Substitutions in a minibinder against an ArsR/SmtB family transcription factor

The binder covers a mostly helical surface of its target, an ArsR/SmtB family transcription factor from Alphaproteobacteria. Aromatic and aliphatic side chains lie there alongside lysine and arginine, and the 71-residue binder meets them with its first and third helices.

Target sequence: MPNQDAHVAKMFHAMGDATRLGVVERLARGPAPVGELFGAVSMTLPSFLQHLRLLEDCGIIQSEKVGRVRTCSLQPDGLSAAKSWIDVQRSAWASRLEALEDYVAEASRNDPGKDRHG

Starting binder: DEDEKEIVKEILESMEPVLKNMKKSADDEIAEEIEEVLEEIKEILENYNKKAALKVFDKAVDLMEKYIFNN

In silico complex, binder last:
């Protein structure tokens, strides 16, 4: 079973770094080649590529060859995993409330006095 | 549930650095809104409430979409 909780946590961990957030913000304006992204930071190329790999691994960005240049872009559904996670939690909460209602209804049938309040 | 509580708290904790970095580049009004969410997260991490946690999570995601993705 896919672990959506760990995926969402990993996604936010990846964006929690100033360098990686800066990359995401730049790519929100459109795709960019790796060389342009690297030119905007003050670190070694291996360190920078590791940052890009973290973002790719959690599905925040993607990269592809455009001619001879490797170009990064945002995944179009950026935070959709986080929004889906919220929906799953809300559905689970609603299901627990429904089960409680069934339990209360069953208890009321066995003891009508409990139902006089509502 | 203890397992559910730990998972929700872990996800909320993971959002704190993102919000802190967003705040550094935000204007005063937006920075104040972010700080408010950060304080709500801190409170939930100390005194867990699932309903409040989901509300704060939703607010945090909306802020991130608005100011990171410019949507």
């Amino acid at each position: 079973m896919p672990n959506q909780d760990a995926h969402v946590a990993k996604m936010f961990h990846a964006m929690g770094d100033a360098t990686r957030l800066g990359v995401v913000e730049r790519l929100a304006r459109g795709p960019a080649p790796v060389g342009e992204l690297f030119g905007a930071v003050s670190m070694t190329l291996p360190s920078f590529l590791q940052h890009l790999r973290l973002l790719e691994d959690c599905g925040i960005i993607q990269s592809e060859k455009v001619g001879r240049v490797r170009t990064c872009s945002l995944q179009p559904d950026g935070l959709s995993a986080a929004k889906s996670w919220i929906d799953v939690q809300r559905s689970a909460w609603a299901s627990r409330l429904e089960a409680l209602e069934d339990y209360v209804a069953e208890a009321s049938r066995n003891d009508p006095g409990k139902d006089r309040h509502g | 549930d203890e397992d559910e509580k730990e998972i929700v708290k872990e996800i909320l904790e993971s959002m704190e650095p993102v919000l802190k970095n967003m705040k550094k580049s935000a204007d005063d009004e937006i920075a104040e809104e972010i700080e408010e969410v950060l304080e709500e997260i801190k409170e939930i991490l100390e005194n867990y409430n699932k309903k409040a946690a989901l509300k704060v999570f939703d607010k945090a995601v909306d802020l991130m979409e608005k100011y990171i993705f410019n949507n």

All structures here are modeled, so every effect on binding is a prediction, not a measurement. Substitutions are always in the binder, and each mutant is built on the running best and compared with it.

E4Y replaces a helix 1 glutamate that forms a salt bridge with target R96. The mutant ranks lower. Tyrosine finds no lasting partner on the target, so the likely cost is a charge pair given up for nothing.

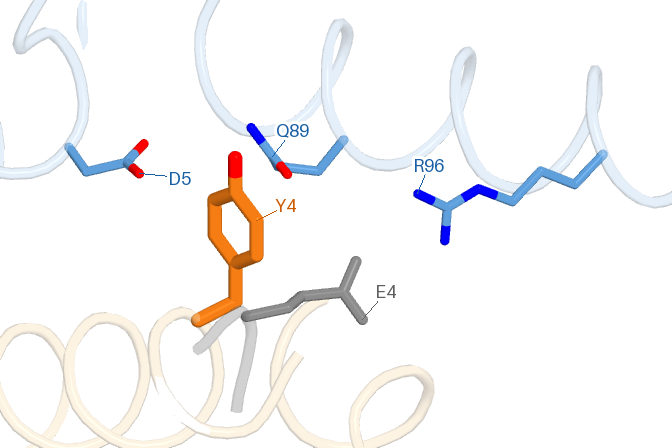
E4Y near target D5, Q89 and R96, with the old side chain gray, the new one orange and target residues blue. Throughout, dashed lines are the polar contacts of just the one model drawn; the text counts only contacts that most of the models share.

L54F enlarges a helix 3 leucine that rests against target W85, Q89 and R90. The result is a predicted loss. The ring keeps W85 and Q89 but trades R90 for I86, and binder V61 leaves target L79. Its bulk may shift how the helix sits.

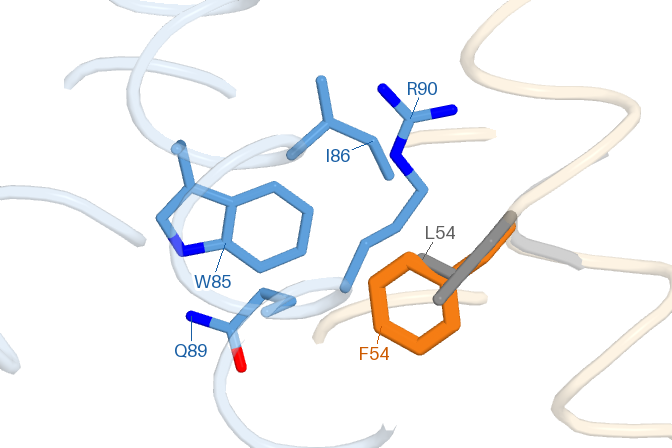
L54F with target W85, I86, Q89 and R90.

S14N changes a helix 1 serine that touches target H13. This mutant ranks higher and becomes the running best. Asparagine keeps H13, adds target F12 and hydrogen-bonds to the backbone of target A9, although binder V61 loses target L79. The longer amide probably reaches a backbone partner that serine cannot.

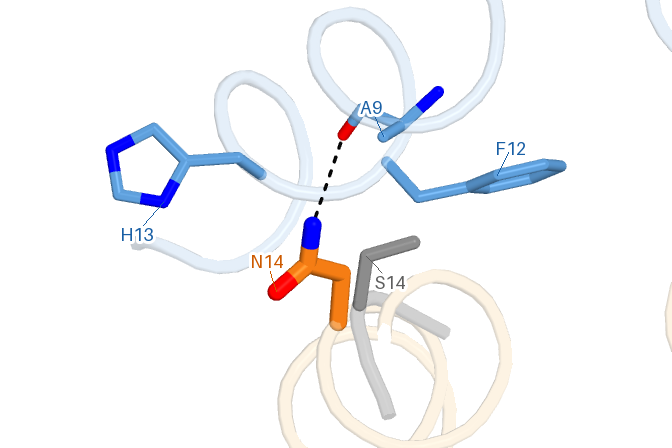
S14N with target A9, F12 and H13.

E65L removes a helix 3 glutamate that lies against target L79 and K83 and pairs with the lysine's charge. The substitution is expected to hurt. Leucine keeps only L79, and the bridge from binder E4 to target R96 also goes. New contacts elsewhere, with target A9, L21 and A28, apparently do not make up for the lost charge pairs.

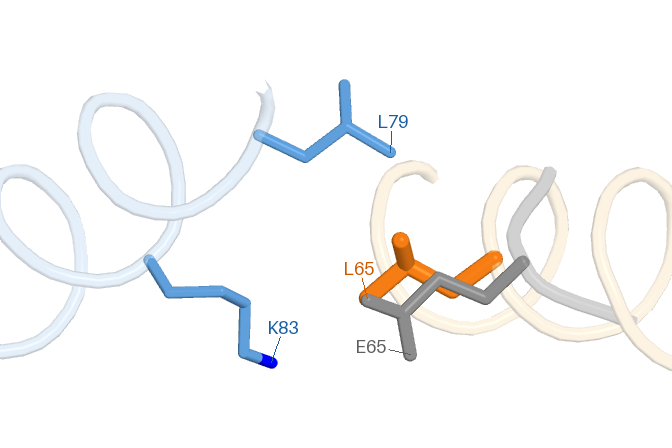
E65L with target L79 and K83.

I11E and D58E come together. Binder I11 nestles among target V8, A9, F12 and W85, while binder D58 forms a salt bridge with target R90. The predicted loss is large, and the model cannot place the binder reliably. Burying a carboxylate among nonpolar residues is the likelier cause, but the two changes are not separated.

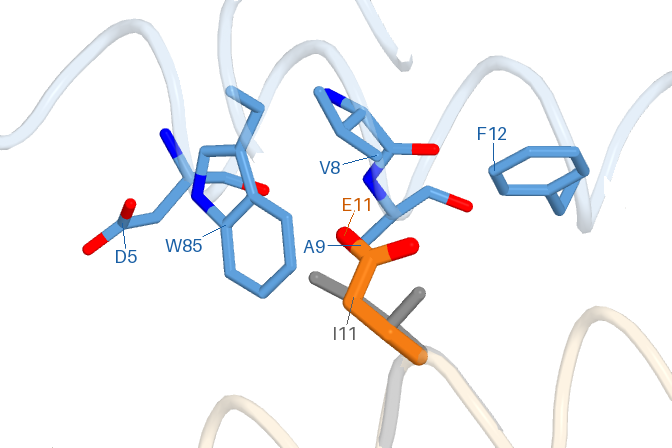
I11E, laid onto the earlier design's pose, with target D5, V8, A9, F12 and W85.

V8T and I11V alter neighbors on helix 1. Binder V8 touches target W85, and binder I11 sits in the patch just described. By the model, this mutant is less likely to bind. Both new residues keep the old partners, and binder E10 gains target A9, so the contacts do not explain the drop. A more polar position 8 or a looser fit at 11 could contribute.

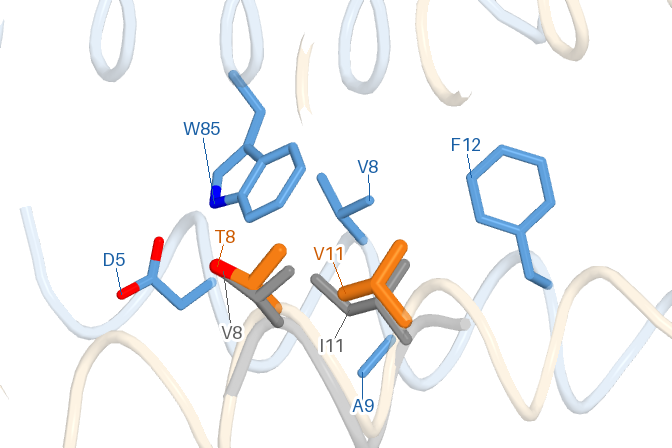
V8T and I11V with target D5, V8, A9, F12 and W85.

F57Q puts an amide in place of a helix 3 ring that leans on target W85 and I86. It ranks lower. Glutamine retains only I86, binder V8 loses target W85, and binder D58 ends up near the like-charged target D87. Despite new contacts with target A9 and F12 elsewhere, a polar group seems a poor match for this hydrophobic spot.

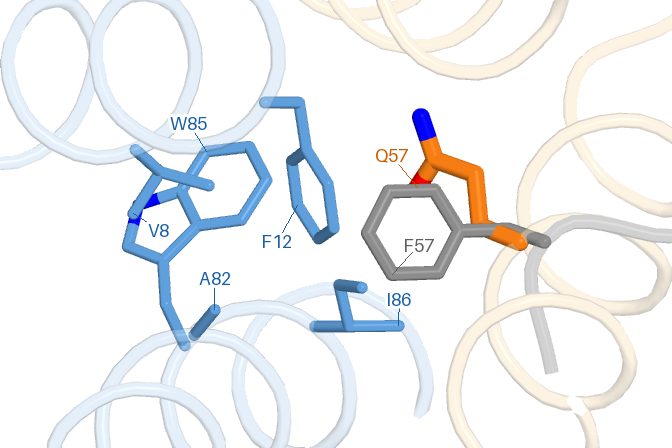
F57Q with target V8, F12, A82, W85 and I86.

L54A shortens the leucine, which in the running best contacts target Q89. This is expected to hurt badly. Alanine touches target W93 instead. With phenylalanine also ranking lower, the position appears to need a medium-sized side chain, though the contact change alone hardly explains so large a drop.

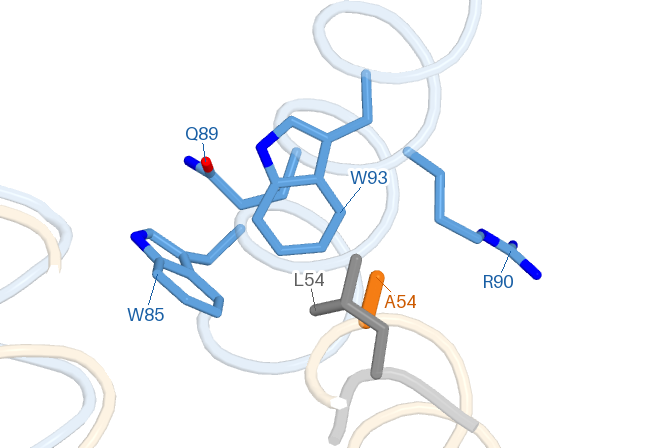
L54A with target W85, Q89, R90 and W93.

V8F and K50E pair a larger side chain with a charge reversal. Binder V8 touches target W85, and binder K50, on helix 3, sits close to the equally positive target R96. The pair brings a predicted gain, and both substitutions enter the running best. F8 reaches target W85 and I86, while E50 meets target W93 and forms a salt bridge with R96. Binder L54 also gains I86 and W93. Fuller packing and a repulsion turned into attraction are both plausible reasons, and neither is tested alone.

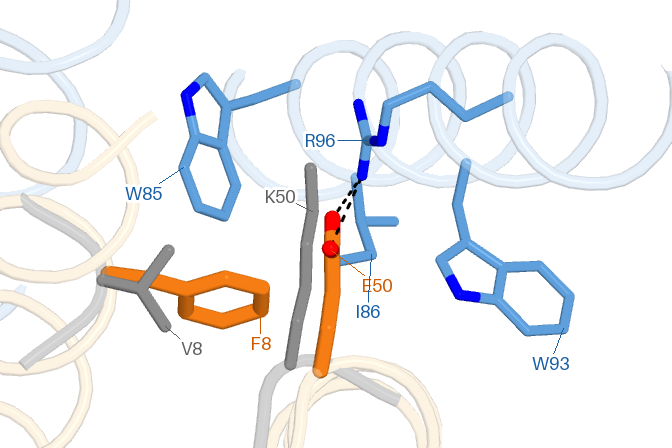
V8F and K50E with target W85, I86, W93 and R96.

I11V and M15Y trim the isoleucine among target V8, A9, F12 and W85 and replace a binder methionine that touches target F12. The mutant ranks far lower, and no dependable pose emerges. The earlier mutant containing I11V kept its pose, which hints that tyrosine crowds the space by F12, but the backgrounds differ and M15Y is not isolated.

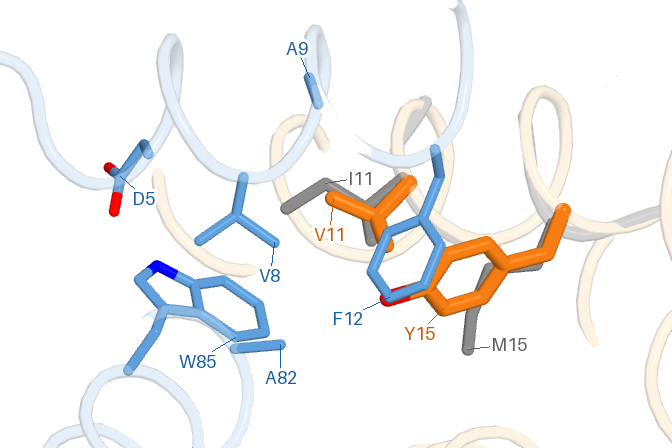
I11V and M15Y, laid onto the earlier design's pose, with target D5, V8, A9, F12, A82 and W85.

N14M and N21D replace asparagines on helix 1. Binder N14 hydrogen-bonds to the backbone of target A9 and touches F12 and H13, while binder N21 bonds to the backbone of target G16 and touches A18. By the model, binding becomes much less likely, and the binder's placement is uncertain. Neither new side chain can donate a hydrogen bond as an amide does, which may explain the result without showing which change matters more.

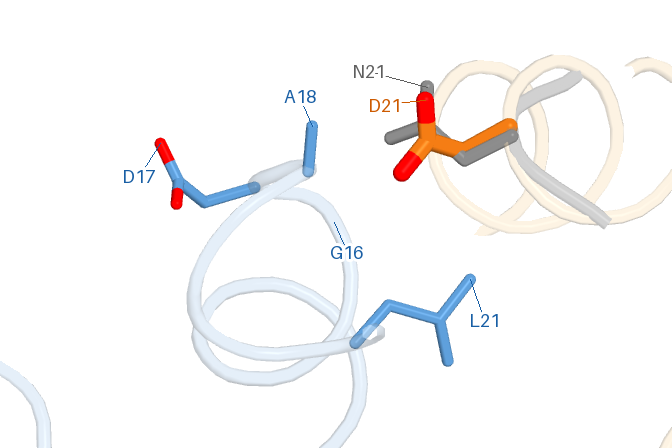
N21D, laid onto the earlier design's pose, with target G16, D17, A18 and L21.

N21E and D58T change the asparagine at target G16 and A18 along with the aspartate paired with target R90. A large predicted loss follows. E21 touches target A18 and L21 but lacks the backbone bond, and T58 only grazes target I86 and R90. Binder F8 and L54 both lose I86 as well. Either missing polar interaction could be responsible, or both.

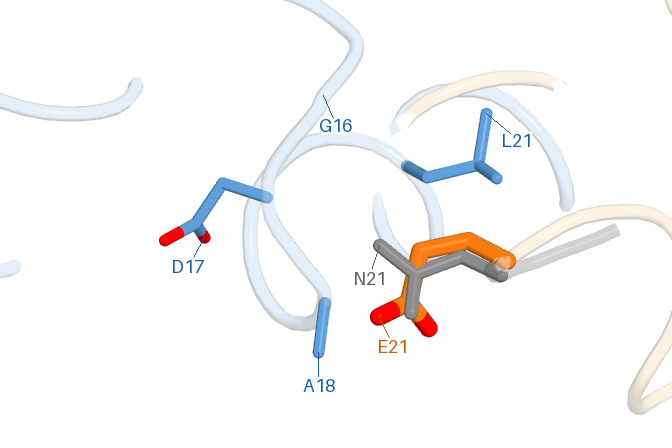
N21E with target G16, D17, A18 and L21.

F57M swaps the ring, now in contact with target F12, A82, W85 and I86, for a flexible nonpolar chain. The substitution is expected to help and is carried into the running best. Methionine keeps only I86, and binder F8 and L54 lose that residue, with L54 also leaving target W93. In return, F8 meets target Q89, binder E10 meets target A9, and binder D58 gains a salt bridge with target K83. The contacts give no simple explanation. Methionine may let the helices settle differently without the polarity that glutamine brings.

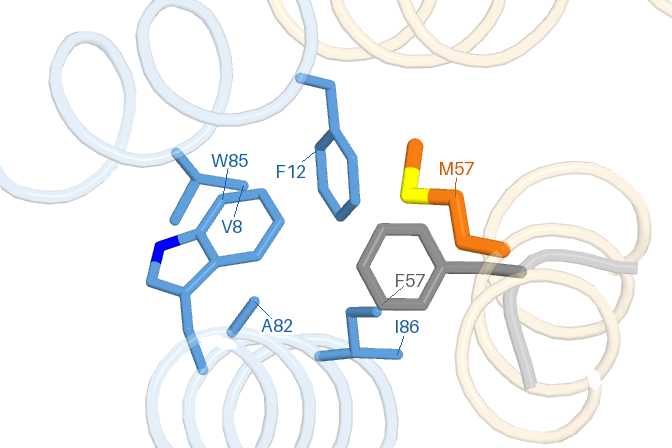
F57M with target V8, F12, A82, W85 and I86.

E65P replaces the glutamate, which at this stage touches only target L79. The mutant ranks lower. Proline keeps that contact, binder M64 also reaches L79, and binder L54 regains target W93, so lost contacts are not the explanation. Proline may distort helix 3, and, like leucine, it removes a negative charge near target K83.

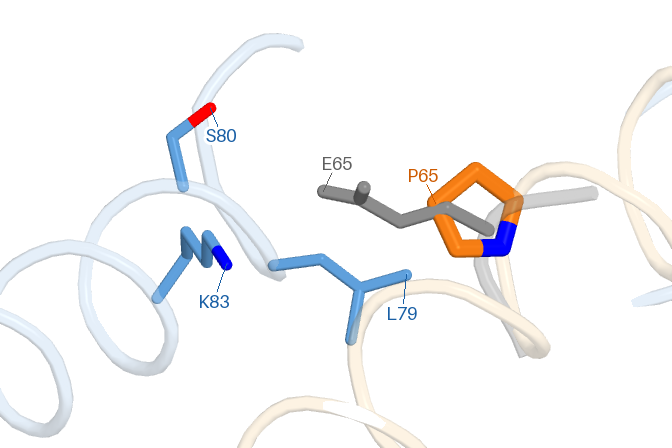
E65P with target L79, S80 and K83.

P17S changes a helix 1 proline lying against target G16. The mutant ranks about level, and the running best stays. Serine holds the same contact, while binder M57 gains target W85 and binder I11 loses target F12. Either compact residue seems adequate here.

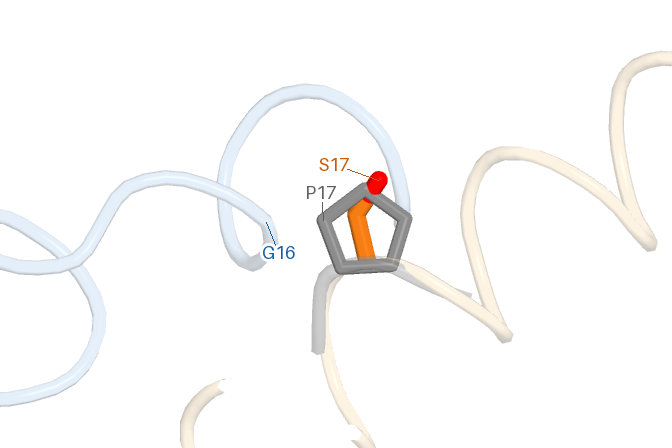
P17S with target G16.

E36G strips the side chain from a helix 2 glutamate with no persistent target partner. There is essentially no predicted change, and the substitution is not kept. Glycine makes no lasting contact either, as expected for a position away from the interface.

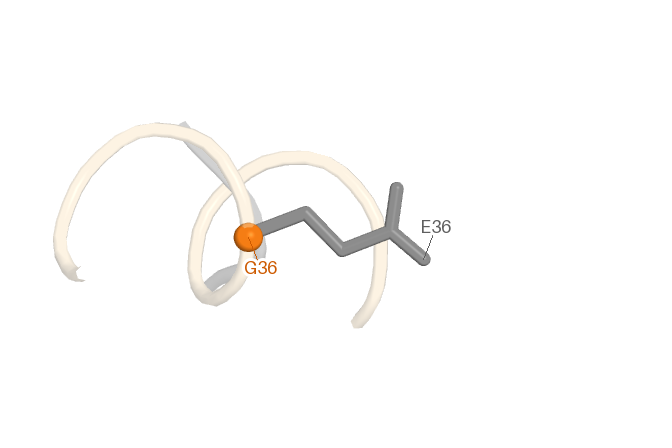
E36G, with no target residue close enough to be drawn.

The best design overall carries V8F, S14N, K50E and F57M. It ranks far higher than the start, and its interface is modeled with confidence.

Final binder: DEDEKEIFKEILENMEPVLKNMKKSADDEIAEEIEEVLEEIKEILENYNEKAALKVMDKAVDLMEKYIFNN

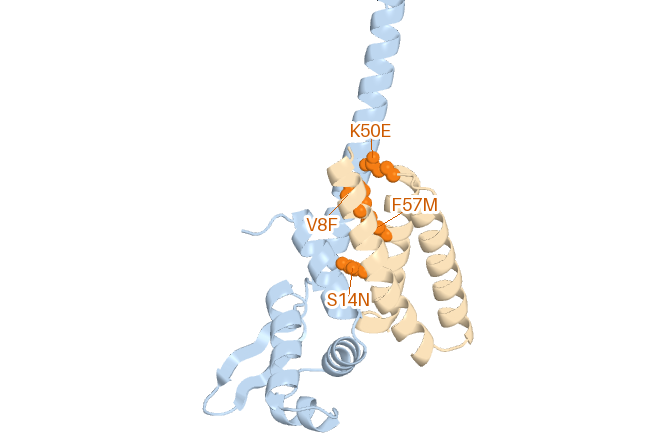
The final complex, with the target pale blue, the binder pale orange and side chains that differ from the start as orange spheres.

For this target, the predictions favor a nonpolar center with well-placed amides and acids around it. On binder helix 1, that means isoleucine at 11 among target V8, A9, F12 and W85, methionine at 15 against F12, and phenylalanine at 8 against W85. Asparagines at 14 and 21 supply hydrogen bonds to the target backbone at A9 and G16. On helix 3, the model prefers leucine at 54 to a larger or smaller residue, and methionine at 57, beside target I86, to phenylalanine or glutamine.

Acidic binder residues suit the target's positive charges: E4 and E50 at R96, D58 at K83 and R90, and D62 at K83, with glutamate also preferred at 65. The support for binder positions 8, 11, 15, 21, 50 and 58 comes from paired substitutions and is less direct, and position 62 is never varied. Positions 17 and 36 tolerate the changes tried. The predictions argue against putting polar or charged groups in the nonpolar center, removing the backbone-bonding amides, trading the acids for uncharged residues, or placing proline at 65.